Scientist: The target is a bacterial 4-oxalocrotonate tautomerase family protein.

Target sequence: MPLIQIKGISGVLNSEKKKELIEKVTDAVVSVEGEGLRPVTWVLLEEIPFGNWAVGGKPVTKDCVNKMIADPAAACSS

Starting antibody, with each chain numbered sequentially: VH: QVQLQQSGAELMKPGASVKISCKSTGYTFTDYYMEWIKQRPGHGLEWIGEIKIKRGRTNYNEKFKGKATFTADTSSNTAYMQLSSLTFEDSAVYYCARMVRGPTLDGMDYWGQGTSVTVSS VL: DIVMTQSPSSLSASLGGRVTITCKASQDIFIYLGWYQHRPGKGPRLLIHYTSNLAPGIPSRFSGGGSGRDYSFNISNLEPEDIATYYCLQNDEGGTFGGGTKLEIK

Co-folded model of the target and the binder:
């Protein structure tokens, strides 16, 4: 029975994108393990508030996340 | 050519039910959401809700729970909205619209022509 | 429920001019804001999504911006076809249209 845990920053994904993420992760797992395991594939999405998610001791901000979405090469915090 | 073709105008009596269709062509129907929008005469647009076609999952504006019901028939590429217990306040133009919820596009990019529903006694 | 307060409700401007429309959300909606055009006799049309991204085929004289709760939409070089009602839409939780802005060109 696979268990997938996803930790993300609260507010980055809207409500439908969170549902989409759970569905697509489940699809990816069962595509490798077999559809028979879908009912026993667990996905837990846990959201961490902005300010409580940090890299190198520096909290990640909404502005930084927005810049990274627009430009994947963009650096955050520093 | 993406096209959404809605069913024709409806003249209804209070208390009746009506079912509006939205037939899709030119794209993979099951890859998208279908949105439903209401516009009363002299009023702005109002979001009724949506259905994720592939899974049949619905999300309704709280104001329309119990009023609107969404279904889809993937064999005919047609989405439906049923309005129950019609009142004069249900007189409006109703639109269907295809919703894209992707990383690079997030919006209602193609719309039906609208279906007029008139409720009168 | 997220309430969208759109201003102004109507405005009038000259051909070739510039207009600004604003929407204020009742809570932070991050980037989940779109702008739609509804011309008389036509169906609505997506102009802007993800706050500032032009939809395919939309000319660059349309633009959008903002963050958090405060969003703006601009049309420059106004043309006769821009006579329409414009709406913002939040899609962070469900959907909520703003009240609309009716644009006239004098």
């Amino acid at each position: 029975m696979p268990l997938i845990q996803i930790k993300g920053i609260s507010g980055v994904l809207n409500s439908e994108k969170k549902k989409e993420l759970i569905e697509k992760v489940t699809d990816a797992v069962v595509s490798v393990e077999g559809e028979g395991l879908r009912p026993v594939t667990w996905v837990l999405l846990e959201e961490i508030p902005f300010g409580n998610w940090a890299v190198g001791g520096k909290p990640v901000t909404k502005d930084c996340v927005n810049k990274m979405i627009a430009d994947p090469a963009a650096a955050c915090s520093s | 050519q993406v096209q959404l073709q809605q069913s024709g105008a409806e003249l209804m009596k209070p208390g009746a039910s009506v079912k509006i269709s939205c037939k899709s062509t030119g794209y993979t129907f099951t890859d998208y959401y279908m949105e439903w929008i209401k516009q009363r005469p002299g009023h702005g647009l109002e979001w009724i809700g949506e259905i994720k076609i592939k899974r049949g999952r619905t999300n309704y504006n709280e104001k329309f729970k119990g009023k609107a019901t969404f279904t889809a028939d993937t064999s005919s590429n047609t989405a439906y909205m049923q309005l129950s217990s019609l009142t004069f306040e249900d007189s409006a133009v109703y639109y269907c619209a295809r919703m894209v919820r992707g990383p690079t596009l997030d919006g209602m990019d193609y719309w039906g022509q609208g279906t007029s529903v008139t409720v009168s006694s | 429920d997220i309430v969208m307060t759109q201003s102004p409700s109507s405005l009038s401007a000259s051909l070739g001019g510039r207009v600004t429309i604003t929407c204020k959300a009742s809570q932070d909606i991050f980037i989940y804001l779109g702008w739609y055009q509804h011309r008389p006799g036509k169906g609505p049309r997506l102009l802007i999504h993800y706050t500032s991204n032009l939809a395919p085929g939309i000319p660059s004289r349309f633009s959008g911006g903002g963050s958090g709760r405060d969003y703006s939409f601009n049309i420059s070089n106004l043309e006769p076809e821009d006579i329409a009602t414009y709406y913002c839409l939040q899609n962070d939780e469900g959907g909520t249209f703003g009240g609309g802005t009716k644009l006239e060109i004098k």

Colleague: The structures are predictions, and every verdict on binding is computed from their interfaces rather than measured.

Scientist: The first round combines heavy D106G, light F30L and light N91G. Heavy D106 grazes target N14 and K17, light F30 rests against target V12, V65, N66 and I69, and light N91 makes a backbone hydrogen bond with target N14. Would swapping to this variant improve predicted binding?

Colleague: No, it's a large setback, with no reliable placement on the target. Shrinking the ring could cost packing and the glycines could loosen their loops, but the effects can't be separated.

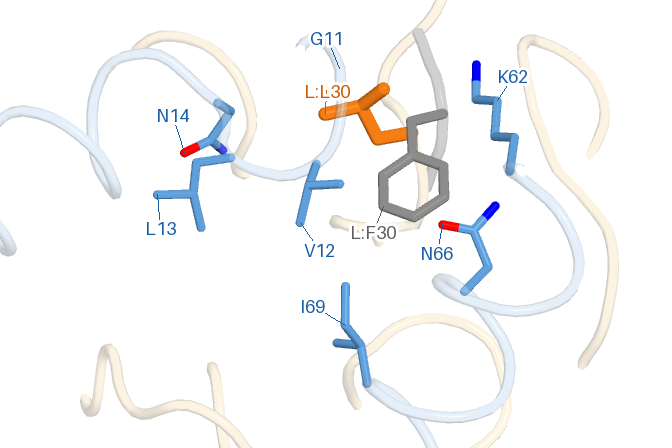
Light F30L is shown near target V12, N66 and I69, with the old side chain gray, the new one orange and target residues blue. The close-ups each come from a single predicted structure, whose polar contacts are dashed; only those that persist from model to model count as bonds in the text.

Scientist: Next come heavy R55F, light Y32R and light Y50F. Heavy R55 sits near the like-charged target R38. Light Y32 hydrogen-bonds to the backbone of target V12 and N14, and both tyrosines lie against target K17, with light Y50 hydrogen-bonding to it. Does this set favour or disfavour binding?

Colleague: It's predicted to disfavour binding, and the binding mode is uncertain. An arginine beside target K17 might be repelled, though any of these mutations could contribute.

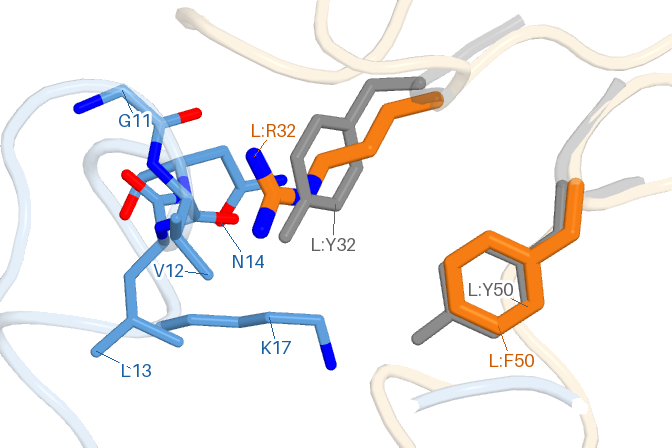
Light Y32R and Y50F are overlaid on the earlier design's pose near target V12, N14 and K17.

Scientist: Tighter or looser after heavy R101N, light F30Q and light N91L? Heavy R101 leans on target E16, and the light residues have their starting contacts.

Colleague: Looser, by prediction, again without a dependable arrangement. Glutamine may suit the partly hydrophobic patch less well than phenylalanine, but it isn't tested alone.

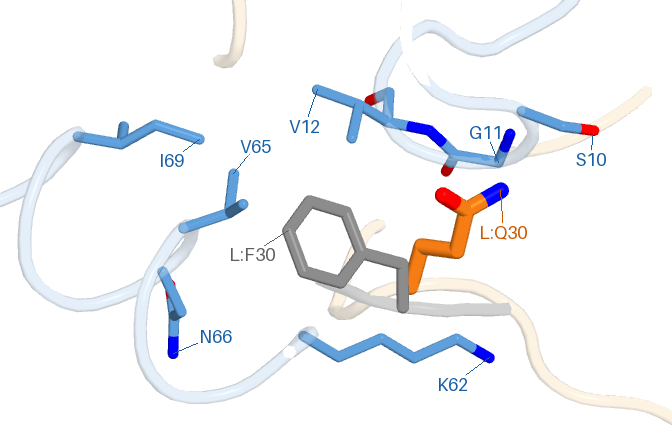
Light F30Q is overlaid on the earlier design's pose near target V12, V65, N66 and I69.

Scientist: Heavy R57 forms salt bridges with target E16 and E23 while lying against the positive K19. Would heavy R57L be expected to raise or lower binding?

Colleague: Lower it greatly, most likely. No trustworthy pose emerges. Leucine can't pair with glutamates, which presumably outweighs any relief of repulsion from target K19.

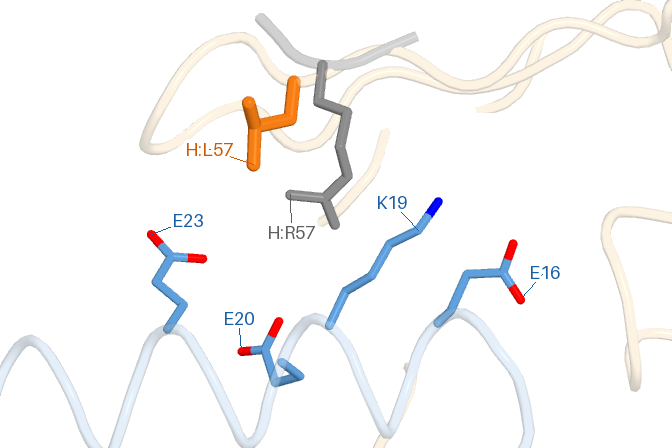
Heavy R57L is shown with target E16, K19, E20 and E23.

Scientist: Now heavy Y33W, R101Y and G102P. Heavy Y33 touches and hydrogen-bonds to target E16 and E20, heavy R101 contacts E16, and the heavy G102 backbone bonds to target K17. Would this be an improvement?

Colleague: No, a large predicted setback, leaving the docking unresolved. Tryptophan may crowd the helix, or proline may distort CDR-H3, but no single mutation can be blamed.

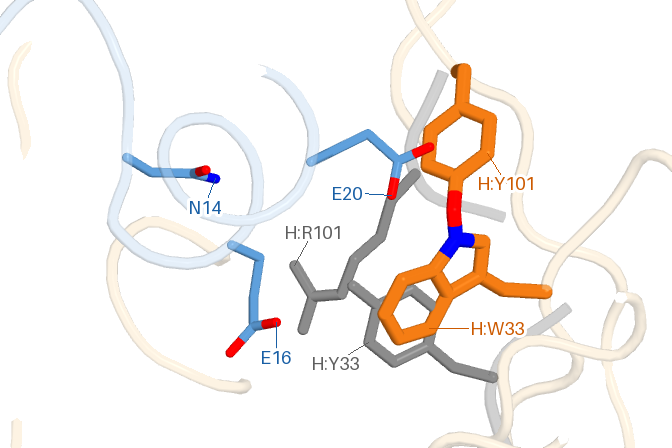
Heavy Y33W and R101Y are shown near target N14, E16 and E20.

Scientist: The starting design is still the best design so far. Consider heavy Y33H, heavy G102L and light D92Y. The heavy residues have the contacts just described, and light D92 bonds backbone to backbone with target S15. Is binding favoured or disfavoured?

Colleague: Favoured in the predictions, so all three carry forward. Light Y92 keeps the backbone bond and adds packing against target G11 and N14. Heavy H33 bonds to target E16, while heavy L102 only brushes K17. Elsewhere, heavy R57 gains a salt bridge to target E20, heavy D106 gains one to K17, and heavy P103 meets P72, though light F30 leaves V12 and N66. The new ring plausibly helps, but the gain belongs to the set.

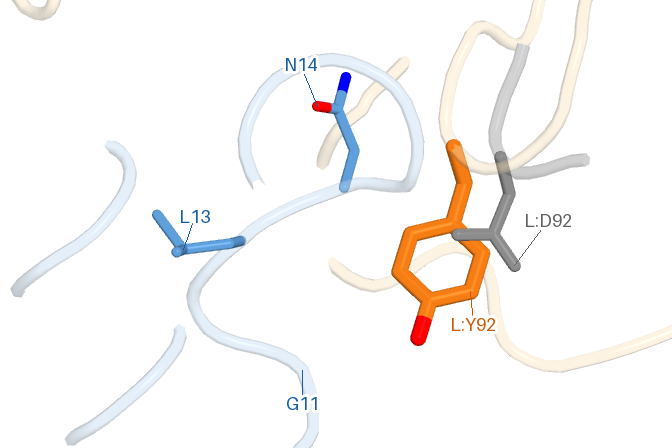
Light D92Y is shown with target G11, L13 and N14.

Scientist: Light N91 has that backbone hydrogen bond with target N14. Tighter or looser after light N91D?

Colleague: Tighter, as modelled, and it's kept. The bond persists and light Y32 gains packing on target V12, while heavy D106 loses its bridge to K17. Aspartate adds charge with little change in shape, but these contacts don't clearly explain the gain.

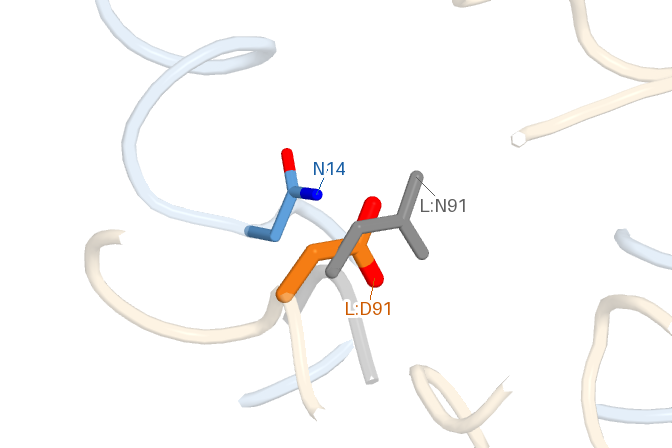
Light N91D is shown beside target N14.

Scientist: Light Y32 bonds to the backbone of target V12 and N14 and nestles against V12, L13, N14 and K17. Should light Y32F raise or lower binding?

Colleague: Neither; predicted binding is about the same, and tyrosine stays. Phenylalanine loses the hydrogen bonds and the target K17 contact but still covers V12, L13 and N14. Retained packing may be enough, or new contacts may compensate, such as light N53 with target A70.

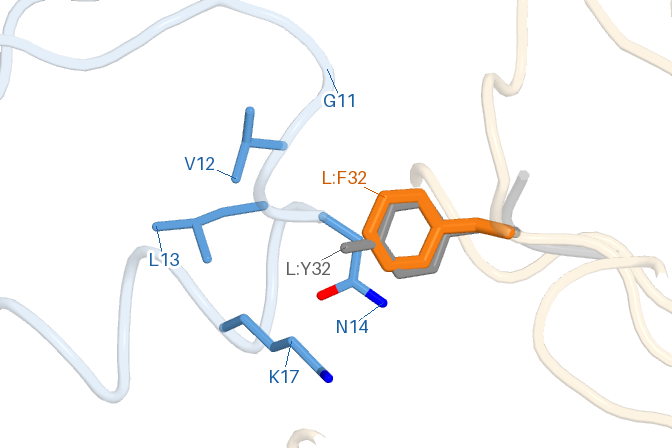
Light Y32F is shown with target V12, L13, N14 and K17.

Scientist: Take heavy H33K, light Y50H and light Y92D. Heavy H33 bonds to target E16 and touches E20. Light Y50 bonds to target K17 and touches I69, and light Y92 covers target G11 and N14. Would this improve on the best design so far?

Colleague: No, it's a large predicted setback, with no credible placement. Lost aromatic surface is a possible cause, although the three mutations are confounded.

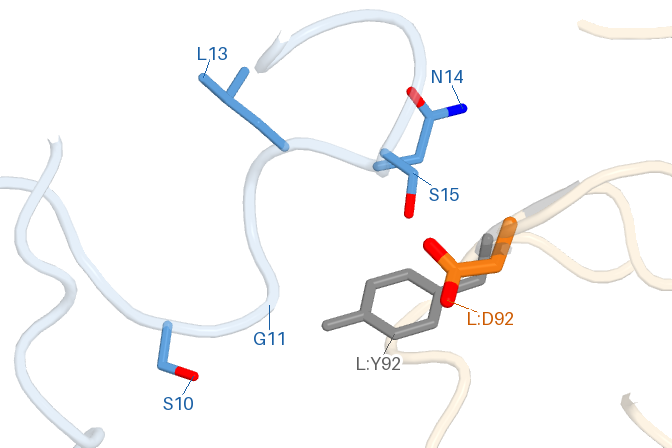
Light Y92D is shown near target G11, N14 and S15.

Scientist: Heavy R57 now bridges to target E16, E20 and E23. Does heavy R57K favour or disfavour binding?

Colleague: The prediction is that it disfavours binding. Lysine holds no lasting target contact, and heavy K52 shifts its salt bridge from target E20 to E16. Charge alone seems insufficient: arginine's longer reach and broad guanidinium group probably let it span the glutamates.

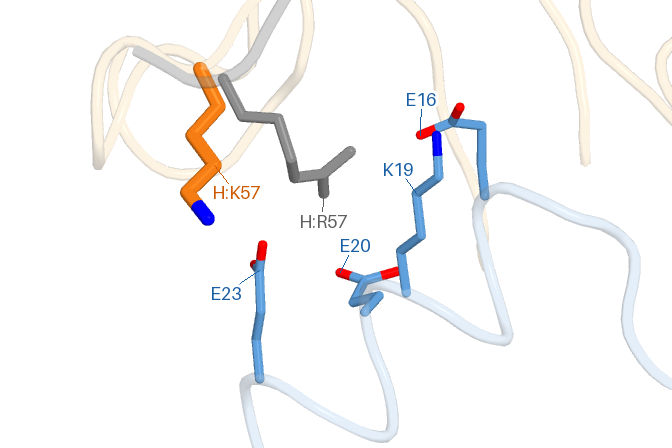
Heavy R57K is shown with target E16, K19, E20 and E23.

Scientist: Light Y92 packs against target G11 and N14 and shares a backbone bond with S15. Tighter or looser after light Y92N?

Colleague: Predicted to be looser. Asparagine keeps the backbone bond but loses the packing, and light I31 and Y50 lose contact with target I69. That suggests the ring contributes something the backbone can't supply.

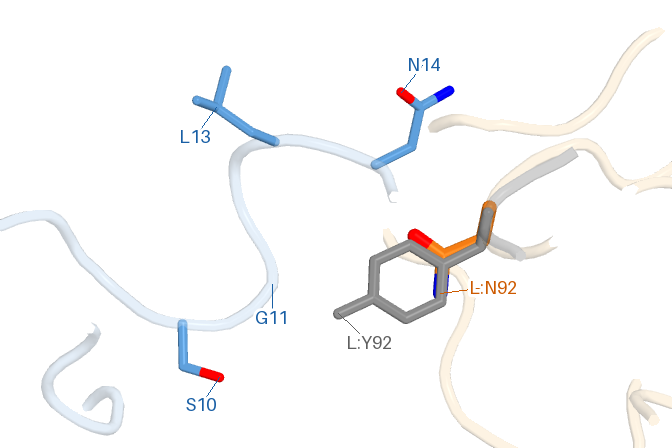
Light Y92N is shown near target G11, L13 and N14.

Scientist: Heavy R55 now touches target E23 and forms salt bridges with E23 and D27, still close to R38. Would heavy R55K raise or lower expected binding?

Colleague: Neither, most likely, so arginine remains. Lysine gives up target E23 but keeps the bridge to D27 and stays near R38. Either positive side chain appears adequate here.

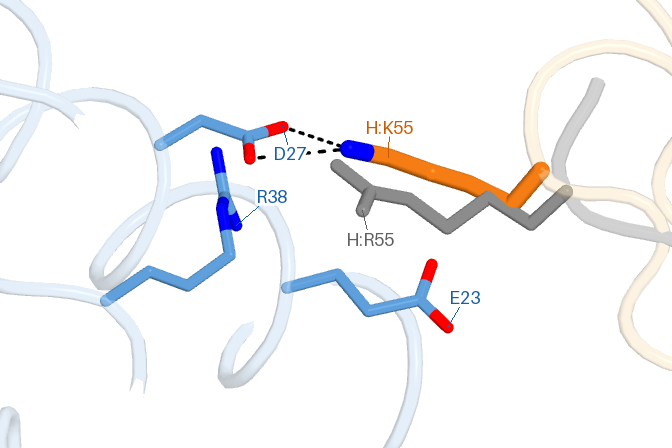
Heavy R55K is shown with target E23, D27 and R38.

Scientist: Back to heavy R57, with its bridges to target E16, E20 and E23. Would heavy R57Y be an improvement?

Colleague: No, a predicted setback. Tyrosine rests against target E23 without any salt bridges, and heavy H33 loses its bond to E16 as heavy N59 gains one. Together with leucine and lysine, this suggests the site needs both arginine's charge and its shape.

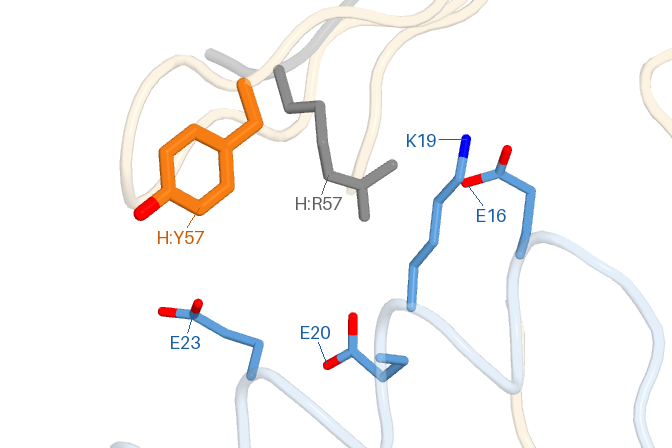
Heavy R57Y is shown with target E16, K19, E20 and E23.

Scientist: Heavy R101 lies against target E16 without a salt bridge. Does heavy R101Y by itself favour or disfavour binding?

Colleague: It's predicted to favour binding and joins the best design so far. Tyrosine packs against both target E16 and K17. Heavy L102 gains a backbone bond to that lysine, and heavy D106 recovers its salt bridge. A neutral ring probably suits the hydrocarbon parts of those target side chains without repelling K17. Its earlier appearance with heavy Y33W and G102P shows how a grouped result can hide a useful mutation.

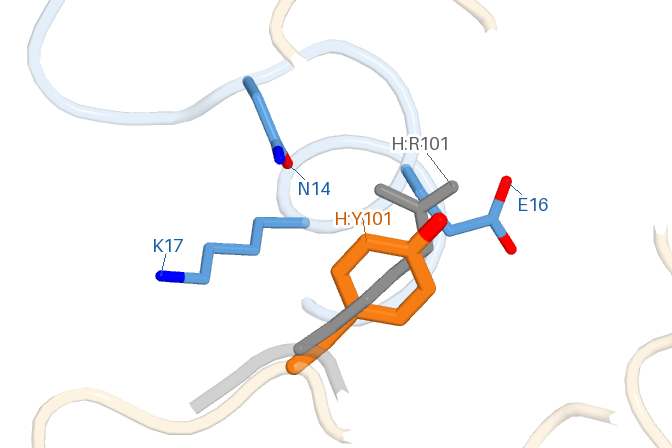
Heavy R101Y is shown with target N14, E16 and K17.

Scientist: In this updated design, light Y92 still covers target G11 and N14. Tighter or looser with light Y92N now?

Colleague: Looser again in the prediction. Only its backbone bond to target S15 survives, and light F30 slides from target G11 and F50 toward V12, K62 and N66. The tyrosine may also help position that neighbouring ring.

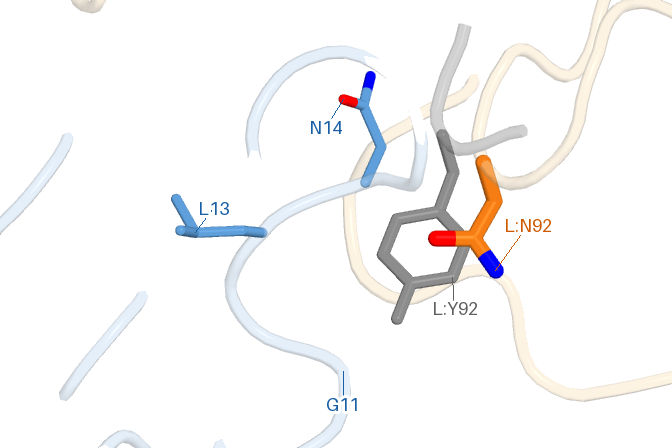
Light Y92N is shown in the updated design near target G11, L13 and N14.

Scientist: Light T51 has no persistent contact with the target. Would light T51L be expected to raise or lower binding?

Colleague: Neither; it would likely leave binding about unchanged, and threonine stays. Leucine doesn't engage the target either, which probably explains why, despite some shifted contacts nearby.

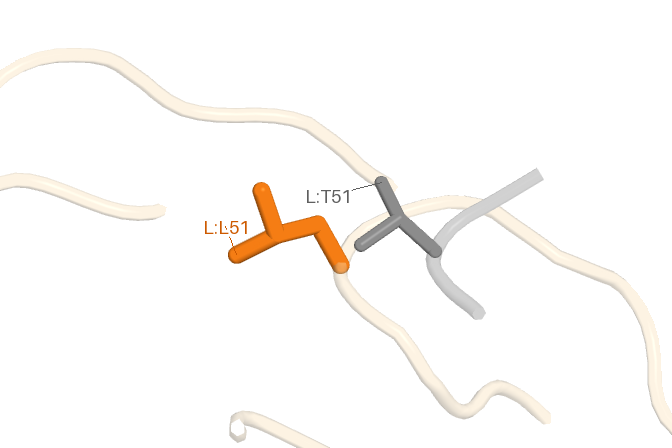
Light T51L is shown with no target residue close enough to draw.

Scientist: Which design is best overall?

Colleague: The one with heavy Y33H, R101Y and G102L and light N91D and D92Y. Its predicted binding is far better than the starting design's, though confidence in the interface is only moderate.

Its sequence is: VH: QVQLQQSGAELMKPGASVKISCKSTGYTFTDYHMEWIKQRPGHGLEWIGEIKIKRGRTNYNEKFKGKATFTADTSSNTAYMQLSSLTFEDSAVYYCARMVYLPTLDGMDYWGQGTSVTVSS VL: DIVMTQSPSSLSASLGGRVTITCKASQDIFIYLGWYQHRPGKGPRLLIHYTSNLAPGIPSRFSGGGSGRDYSFNISNLEPEDIATYYCLQDYEGGTFGGGTKLEIK

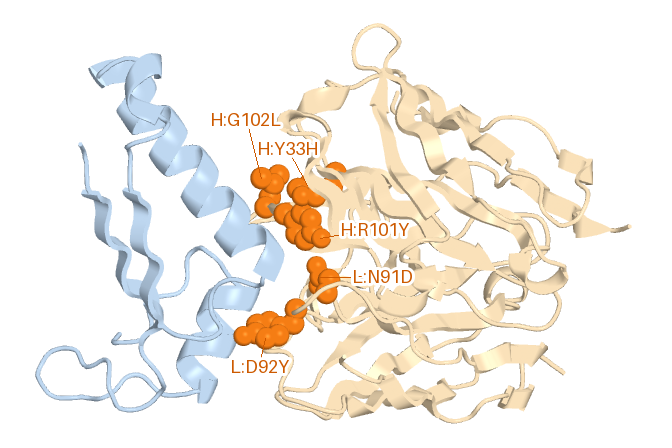
The final complex is shown with the target pale blue, the binder pale orange and side chains that differ from the start as orange spheres.

Scientist: So what does this target want from a binder?

Colleague: The predictions favour positive side chains facing the target's acidic helix at E16, E20, E23 and D27. Heavy 57 needs arginine, heavy 55 accepts arginine or lysine, and heavy K52 adds salt bridges, though it is never varied.

They also favour aromatic packing: tyrosine at heavy 101 against target E16 and K17, tyrosine at light 92 against target G11 and N14, and tyrosine or phenylalanine at light 32 along target L13 and N14. Aspartate is preferred to asparagine at light 91, for unclear reasons. Heavy H33 and L102 have support only as part of a group.

They argue against leucine, lysine or tyrosine at heavy 57, and against trading the light 92 ring for asparagine. Light F30 and Y50 are changed only within losing combinations, so keeping them is prudent, though their individual importance remains uncertain.